# Substitutions in an antibody Fv against a fungal HMG box protein

The target was an HMG box domain-containing protein from the fungus Rhizophagus irregularis, possibly a single domain of it. The site was largely helical, with some loop residues, and mixed hydrophobic side chains with polar and charged ones.

Target sequence: MQEIIEANRRTLRENIDQNRLEFFPPPTLDPVITLDRLSYVNRRHPRNKSVTGFGILRYYVSLQGQIINCDEAVVGRVATEVWKSATAAEKRDYTNLSNQVKALIASQNRS

Starting Fv: VH: QVQLVQSGAEVKKPGASVKVSCKAFGYTSDEYEIHWVRQAPGQGLEWVGWIDMSYPITNYAQKFQGRVTMTRDTSISTAYMELSRLRSDDTAVYYCARKEVVRRFFEIWGQGTMVTVSS VL: DIQMTQSPSSVSASVGDRVTIACRASESIREALNWYQQRPGKAPQLLIYAASYLASGVPSRFSGSGSGTDFTLTINSLQPEDFATYYCQQHGGSSITFGGGTKLEIK

Predicted complex (target, then binder):
Amino acid sequence: MQEIIEANRRTLRENIDQNRLEFFPPPTLDPVITLDRLSYVNRRHPRNKSVTGFGILRYYVSLQGQIINCDEAVVGRVATEVWKSATAAEKRDYTNLSNQVKALIASQNRS
Amino acid sequence: QVQLVQSGAEVKKPGASVKVSCKAFGYTSDEYEIHWVRQAPGQGLEWVGWIDMSYPITNYAQKFQGRVTMTRDTSISTAYMELSRLRSDDTAVYYCARKEVVRRFFEIWGQGTMVTVSS
Amino acid sequence: DIQMTQSPSSVSASVGDRVTIACRASESIREALNWYQQRPGKAPQLLIYAASYLASGVPSRFSGSGSGTDFTLTINSLQPEDFATYYCQQHGGSSITFGGGTKLEIK
């Protein structure tokens, strides 16, 4: 069971590293699509995370994790490792997108 | 291994609607989009929109906003595209394509569905 | 919508030739560009994704390059099965658009 968790972590991390361009930049830079994806996932699996660059990356890592049947703890660990290894430019893409999503949420709350 | 099979050819009159189906066969994950792309005879490719198969999220090309509806039935792994108020310039082959959000190196396309709009 | 201008609209070439097809976006799409091959009467097939990466099963004689607004598909040493129509497709904005296509014909 611990060996399975570590094998899944290695497999997920390797998959992301071998396909890095699928995650950097984010699969979409459209904040409306991004908000919809984050909102729908949060309603179905309420984890109530602030919209952050890391949170958006974690969502996309979770999609890859579902393909190989990784639990959320493994997904969170791998997302943290990938985020820490990302360049400033790679992080900026996610941070800029998260700021656009926050602005969209703020504009929706005013209407 | 994964295969997309579309519904058969349709002949419609102007003003009618058409609904094309796209059924996935084989061993698949649930984290993918179905894209719809059409091609008028002798012409290039035109993206119509996509639908997420896990979450009911759609994204339509602006040209088709208000005329296209994309739906899915996950219990039978089937996506649908309905186009209303048909015109003769909607005559085209309509393709569905499976695209994974985070594994974009691999795509599967359906065989295409010919939709003919004529009076 | 981001417009894609593809050139040439057609090209005539012989087996063994090297062919280059160009695609230009109306605004920067970074590397969000795919190339598709379509043989007559068939659905399109993904050839190149992320501007320069070969899709699954695509021969190494195909290559893609470019970033921002200007992109190139190169086919080295043309084979008989390469005579088809080629499309670029951008996904850098909120919607998806294709180039007008390039028909590659045998000389």

All structures and binding outcomes here were computed, and none was measured. H: and L: mark the binder's heavy and light chains, each numbered sequentially, while unprefixed residues belong to the target. Each variant was compared with the parent sequence, the best design up to that point.

## H:N59L/H:V102H

H:N59L/H:V102H was predicted to bind far worse and was dropped. In the parent sequence, H:Asn59 only grazed Ile33, whereas H:Val102 in CDR-H3 nestled among Phe23, Tyr60, Leu63 and Gln64. The larger, more polar histidine may have fitted poorly there, but the variant could not be placed reliably on the target.

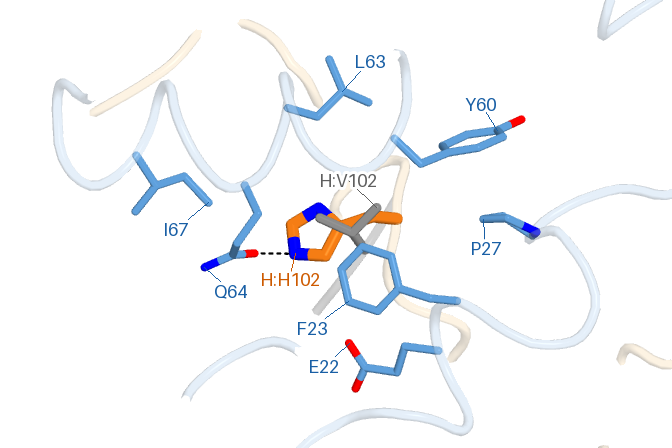
H:V102H is shown near target Phe23, Tyr60 and Leu63, with the old side chain gray, the new one orange and target residues blue. Each close-up shows one of several predicted models, with close polar atoms joined by dashes; a bond that most other predictions lack is treated as absent in the text.

## H:I57F/H:R104K

H:I57F/H:R104K was expected to reduce affinity sharply and was discarded. H:Ile57 in CDR-H2 had rested against Asp36 and Arg37, while H:Arg104 in CDR-H3 had held Glu22 through a salt bridge and a backbone hydrogen bond. No trustworthy complex emerged, leaving the effects of the bulkier ring and the shorter cation unresolved.

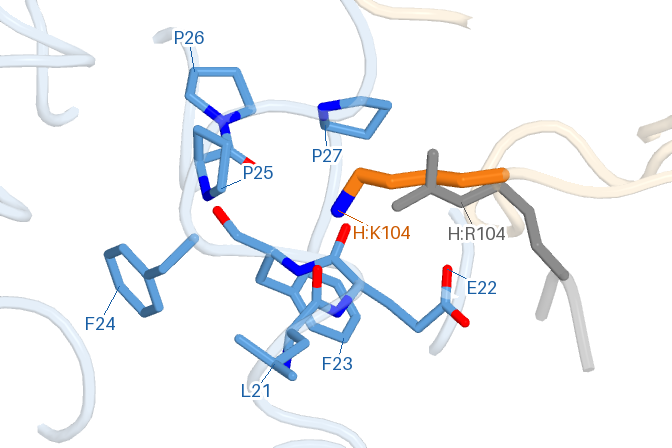
H:R104K is overlaid on the parent's pose near target Leu21, Glu22 and Pro25.

## H:F105R

H:F105R was predicted to be advantageous and entered the parent sequence. The CDR-H3 phenylalanine had merely brushed Asn19 and Glu22. Arginine formed a salt bridge with Glu22 as H:Arg104 lost its own, suggesting that H:Arg105 was better placed to meet this acid.

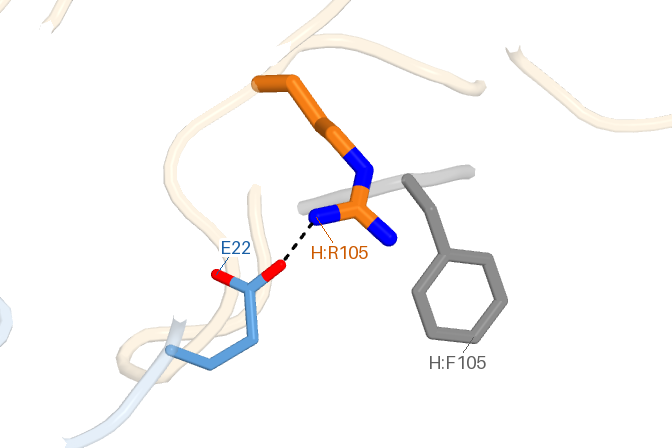
H:F105R appears beside target Glu22, with the old binder laid onto the new pose.

## H:Y27F/H:W50Y

Predicted to be harmful, H:Y27F/H:W50Y was set aside. Neither H:Tyr27 nor its replacement made steady target contact. H:Trp50 in CDR-H2 had packed against Ile33, which the smaller tyrosine scarcely reached. Arg37 also lost a salt bridge with H:Asp52 and packing with H:Val101, so tryptophan may have supported this whole patch.

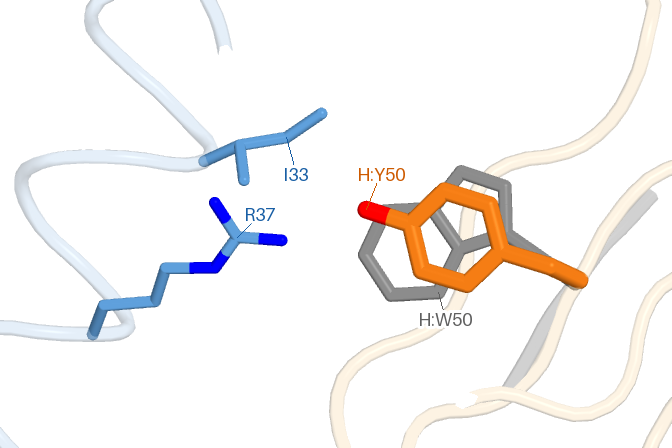
H:W50Y is shown with target Ile33 and Arg37.

## H:V102K

H:V102K was predicted to bind worse, so valine stayed. Lysine hydrogen-bonded to Gln64 and lay against it, but gave up valine's contacts with Phe23, Pro27, Tyr60 and Leu63. One polar partner apparently could not replace that hydrophobic cluster.

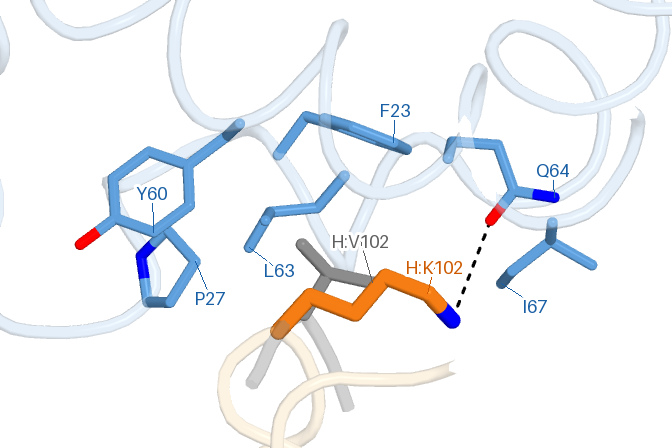
H:V102K is drawn among target Phe23, Tyr60, Leu63 and Gln64.

## L:G92L

L:G92L was expected to enhance affinity and was carried forward. The CDR-L3 glycine had made no lasting contact, while leucine reached Leu29 in a target loop. Burying two nonpolar side chains together probably explained the gain.

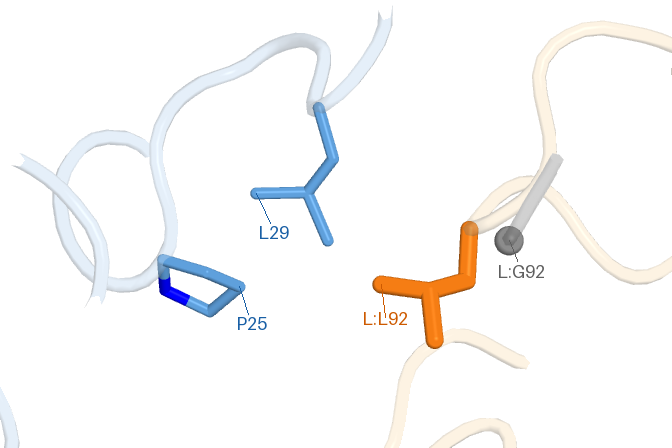
L:G92L is shown near target Pro25 and Leu29.

## H:I57R/L:Y53M

H:I57R/L:Y53M was predicted to be damaging and was not kept. H:Ile57 had spanned Asp36, Arg37 and Tyr40, whereas arginine engaged only Asp36, adding a salt bridge. Nearby contacts shifted, and the bridge between H:Asp52 and Arg37 disappeared. In CDR-L2, methionine lost tyrosine's contact with Leu21. These losses seemingly outweighed the new charge pair.

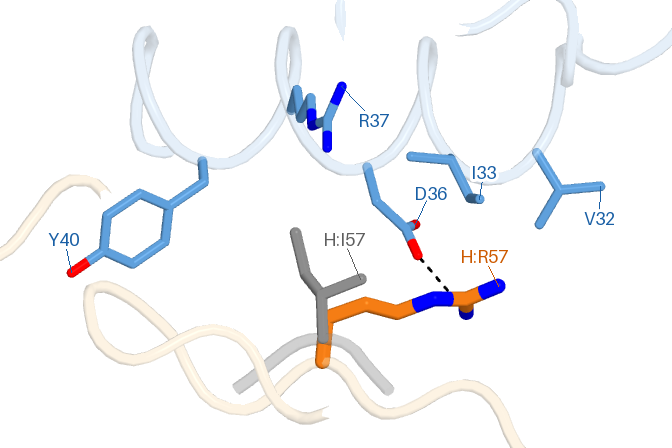
H:I57R appears with target Asp36, Arg37 and Tyr40.

## H:E33W/L:R30I

A large reduction in affinity was expected from H:E33W/L:R30I, and the parent sequence stood. H:Glu33 in CDR-H1 had formed a salt bridge with Arg37, and L:Arg30 in CDR-L1 another with Asp93. Neither hydrophobic replacement could supply such a charge, a plausible cause, although the variant yielded no dependable structure of the complex.

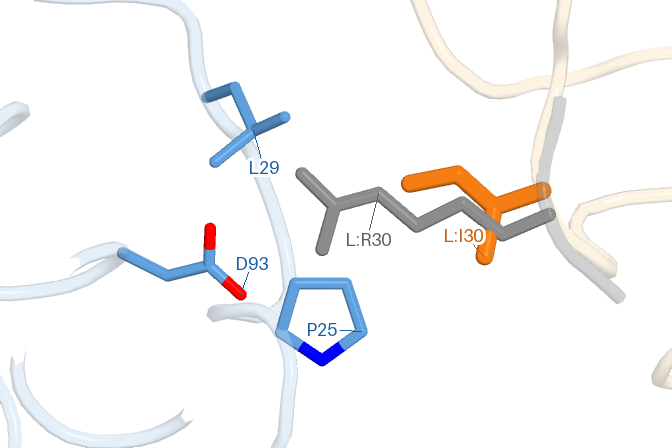
L:R30I is overlaid on the parent's pose near target Pro25, Leu29 and Asp93.

## L:S94K

L:S94K was predicted to be harmless but no better, so serine remained. Both CDR-L3 side chains lay against target Asp30, with lysine exchanging serine's hydrogen bond for a salt bridge. The cost of desolvating and ordering a long lysine may have cancelled any benefit.

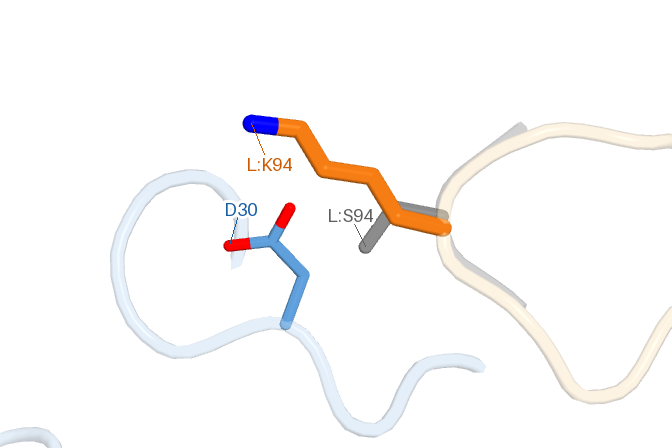
L:S94K is shown beside target Asp30.

## H:D30T/L:Y53K

H:D30T/L:Y53K was predicted to bind better and became the parent sequence. In CDR-H1, threonine packed against Ile67, where aspartate had lacked a steady partner. Lysine only skimmed Gln18 and Leu21, giving up tyrosine's packing against the latter. Elsewhere, H:Arg103 gained a salt bridge with Glu22 and a hydrogen bond to Gln64, while H:Arg104 lost a bond to the Glu22 backbone. Threonine's methyl group plausibly suited Ile67, but neither substitution was tested alone.

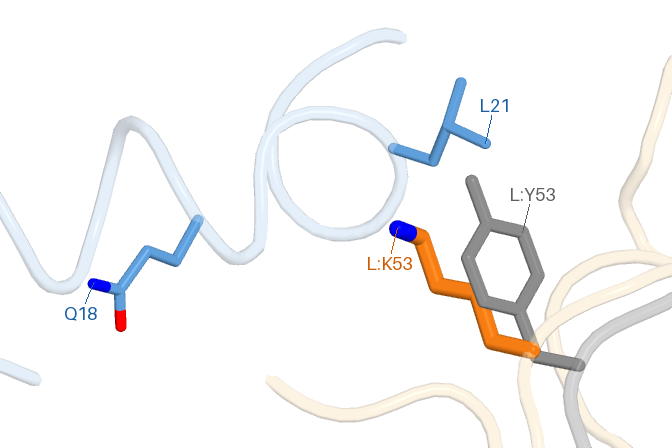
L:Y53K is drawn with target Gln18 and Leu21.

## H:I34F

H:I34F was predicted to be tolerated, with essentially no change, and was not adopted. Neither side chain at this CDR-H1 position engaged the target steadily. A new hydrogen bond from H:Arg103 to Asn15 brought no evident benefit.

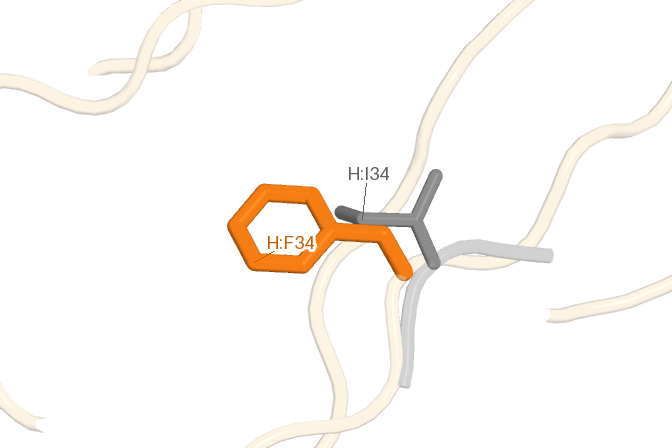
H:I34F is shown with no target residue close enough to draw.

## L:R30Y/L:E31Y

L:R30Y/L:E31Y was predicted to be very harmful and was rejected. The two CDR-L1 tyrosines preserved the packing against Pro25 and Leu21, respectively, but the salt bridge from L:Arg30 to Asp93 vanished. That pointed to the lost charge pair, without clearing L:E31Y.

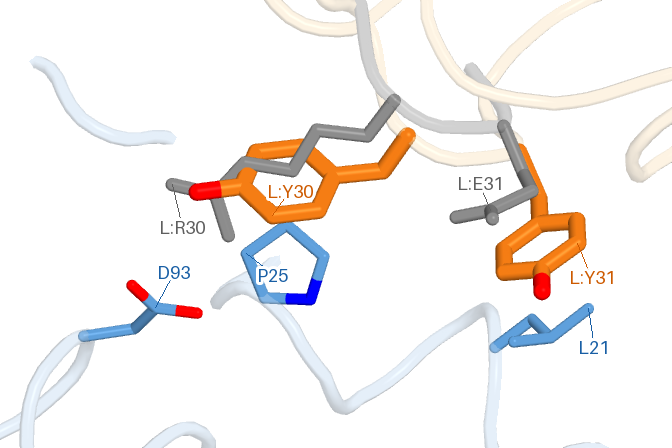
L:R30Y/L:E31Y appears near target Leu21, Pro25 and Asp93.

## H:E33A/H:V102Q

H:E33A/H:V102Q was predicted to bind much worse and went no further. Alanine removed the carboxylate that had paired with Arg37, and glutamine put a polar amide where valine had met Phe23, Tyr60 and Leu63. Either could have been costly, but the modelled complex was too uncertain to interpret.

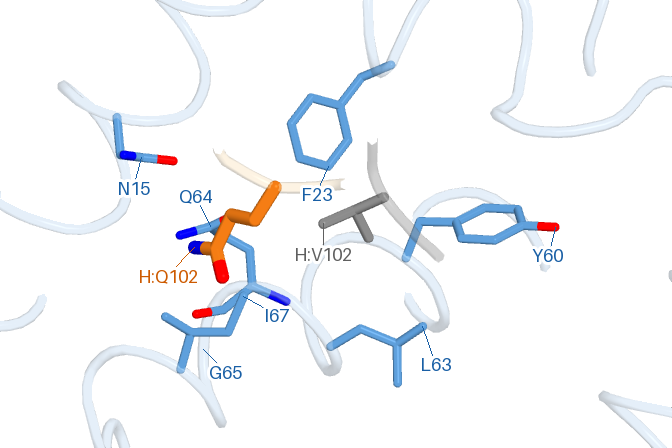
H:V102Q is overlaid on the parent's pose among target Phe23, Tyr60 and Leu63.

## H:R104F/H:R105H

Expected to reduce affinity greatly, H:R104F/H:R105H was also dropped. H:Arg104 had hydrogen-bonded to the backbone of Leu21, Pro25, Pro26 and Pro27, whereas phenylalanine simply leaned on Glu22. H:Arg105 had formed a salt bridge with Glu22, which the shorter, mostly neutral histidine hardly touched. Either set of polar contacts might have mattered.

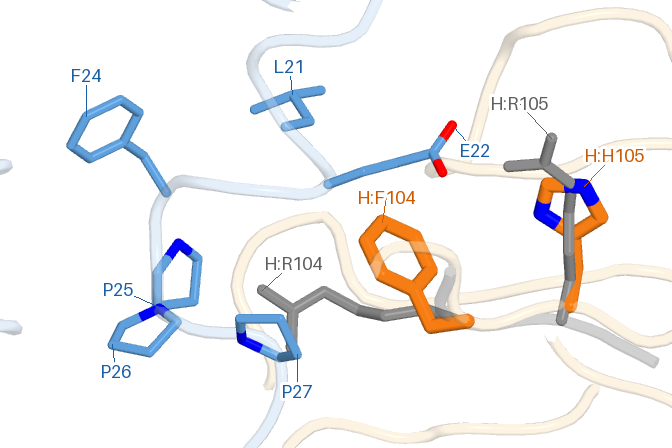
H:R104F/H:R105H is shown with target Leu21, Glu22 and Pro25 to Pro27.

## L:R30Y/L:L92F

L:R30Y/L:L92F was predicted to be severely damaging, leaving the parent sequence unchanged. Phenylalanine kept leucine's contact with Leu29 and added Pro25. Tyrosine again retained Pro25 but lost the Asp93 salt bridge, and H:Arg103 lost its bonds to Glu22 and Gln64. Extra packing apparently did not compensate.

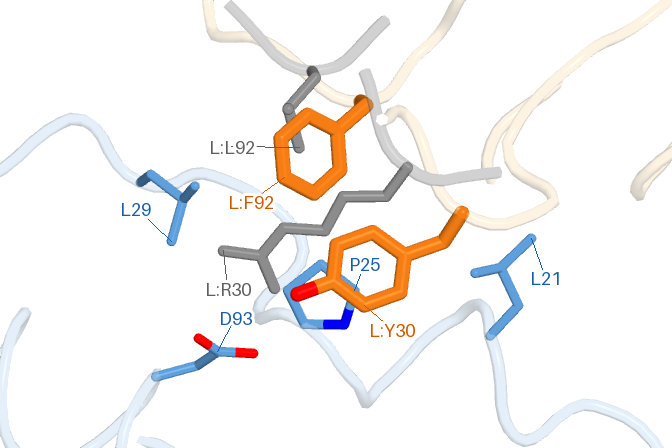
L:R30Y/L:L92F is drawn with target Pro25, Leu29 and Asp93.

## H:E100L/H:R104N

H:E100L/H:R104N was predicted to be helpful, and both CDR-H3 substitutions were kept. H:Glu100 had only grazed Ile67, and leucine made no steady contact. Asparagine retained the hydrogen bond from its own backbone to Glu22 but shed arginine's other contacts. H:Thr30 gained hydrogen bonds to Gln66 and the Leu63 backbone, while H:Arg103 lost its Glu22 salt bridge. These contacts did not clearly explain the gain, but the H:Arg104 side chain appeared dispensable in this setting.

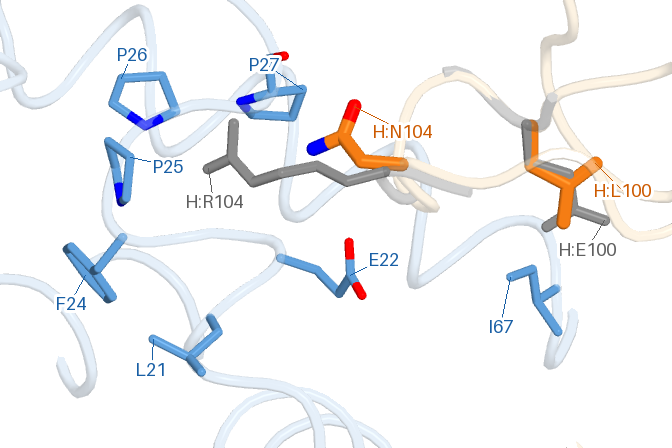
H:E100L/H:R104N appears with target Glu22, Pro25, Pro27 and Ile67.

## The resulting design

The best design combined H:D30T/H:E100L/H:R104N/H:F105R with L:Y53K/L:G92L. It was predicted to bind far better than the starting Fv, through a confidently modelled interface.

Final Fv: VH: QVQLVQSGAEVKKPGASVKVSCKAFGYTSTEYEIHWVRQAPGQGLEWVGWIDMSYPITNYAQKFQGRVTMTRDTSISTAYMELSRLRSDDTAVYYCARKLVVRNRFEIWGQGTMVTVSS VL: DIQMTQSPSSVSASVGDRVTIACRASESIREALNWYQQRPGKAPQLLIYAASKLASGVPSRFSGSGSGTDFTLTINSLQPEDFATYYCQQHLGSSITFGGGTKLEIK

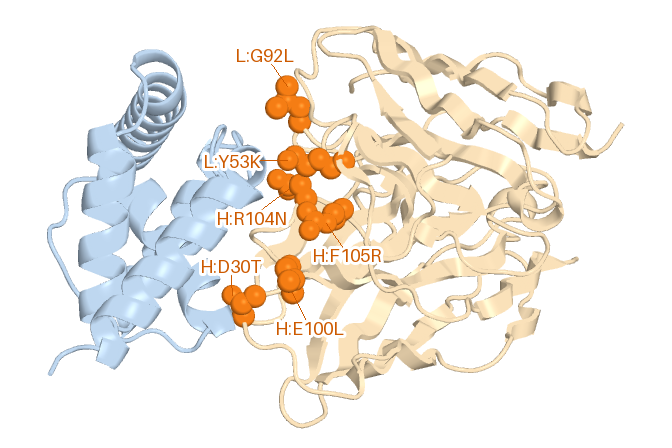
The whole final complex is shown with the target pale blue, the binder pale orange and side chains that differ from the start as orange spheres.

## What this target wanted from a binder

The predictions favored complementary charges at three places: acidic H:Glu33 and H:Asp52 against Arg37, H:Arg105 against Glu22, and L:Arg30 against Asp93. Of these, only H:Arg105 was tested by a single substitution.

They also favored aliphatic side chains on nonpolar surfaces, with compact H:Val102 against Phe23, Tyr60 and Leu63, and L:Leu92 against Leu29. Paired substitutions gave more tentative support to a large aromatic at H:Trp50, a branched hydrophobe at H:Ile57 and a small hydrogen-bonding residue at H:Thr30. Either serine or lysine served opposite target Asp30.

The predictions argued against larger polar replacements for H:Val102, against removing the charge of H:Glu33 or L:Arg30, and against trading established hydrophobic packing for a lone hydrogen bond or salt bridge.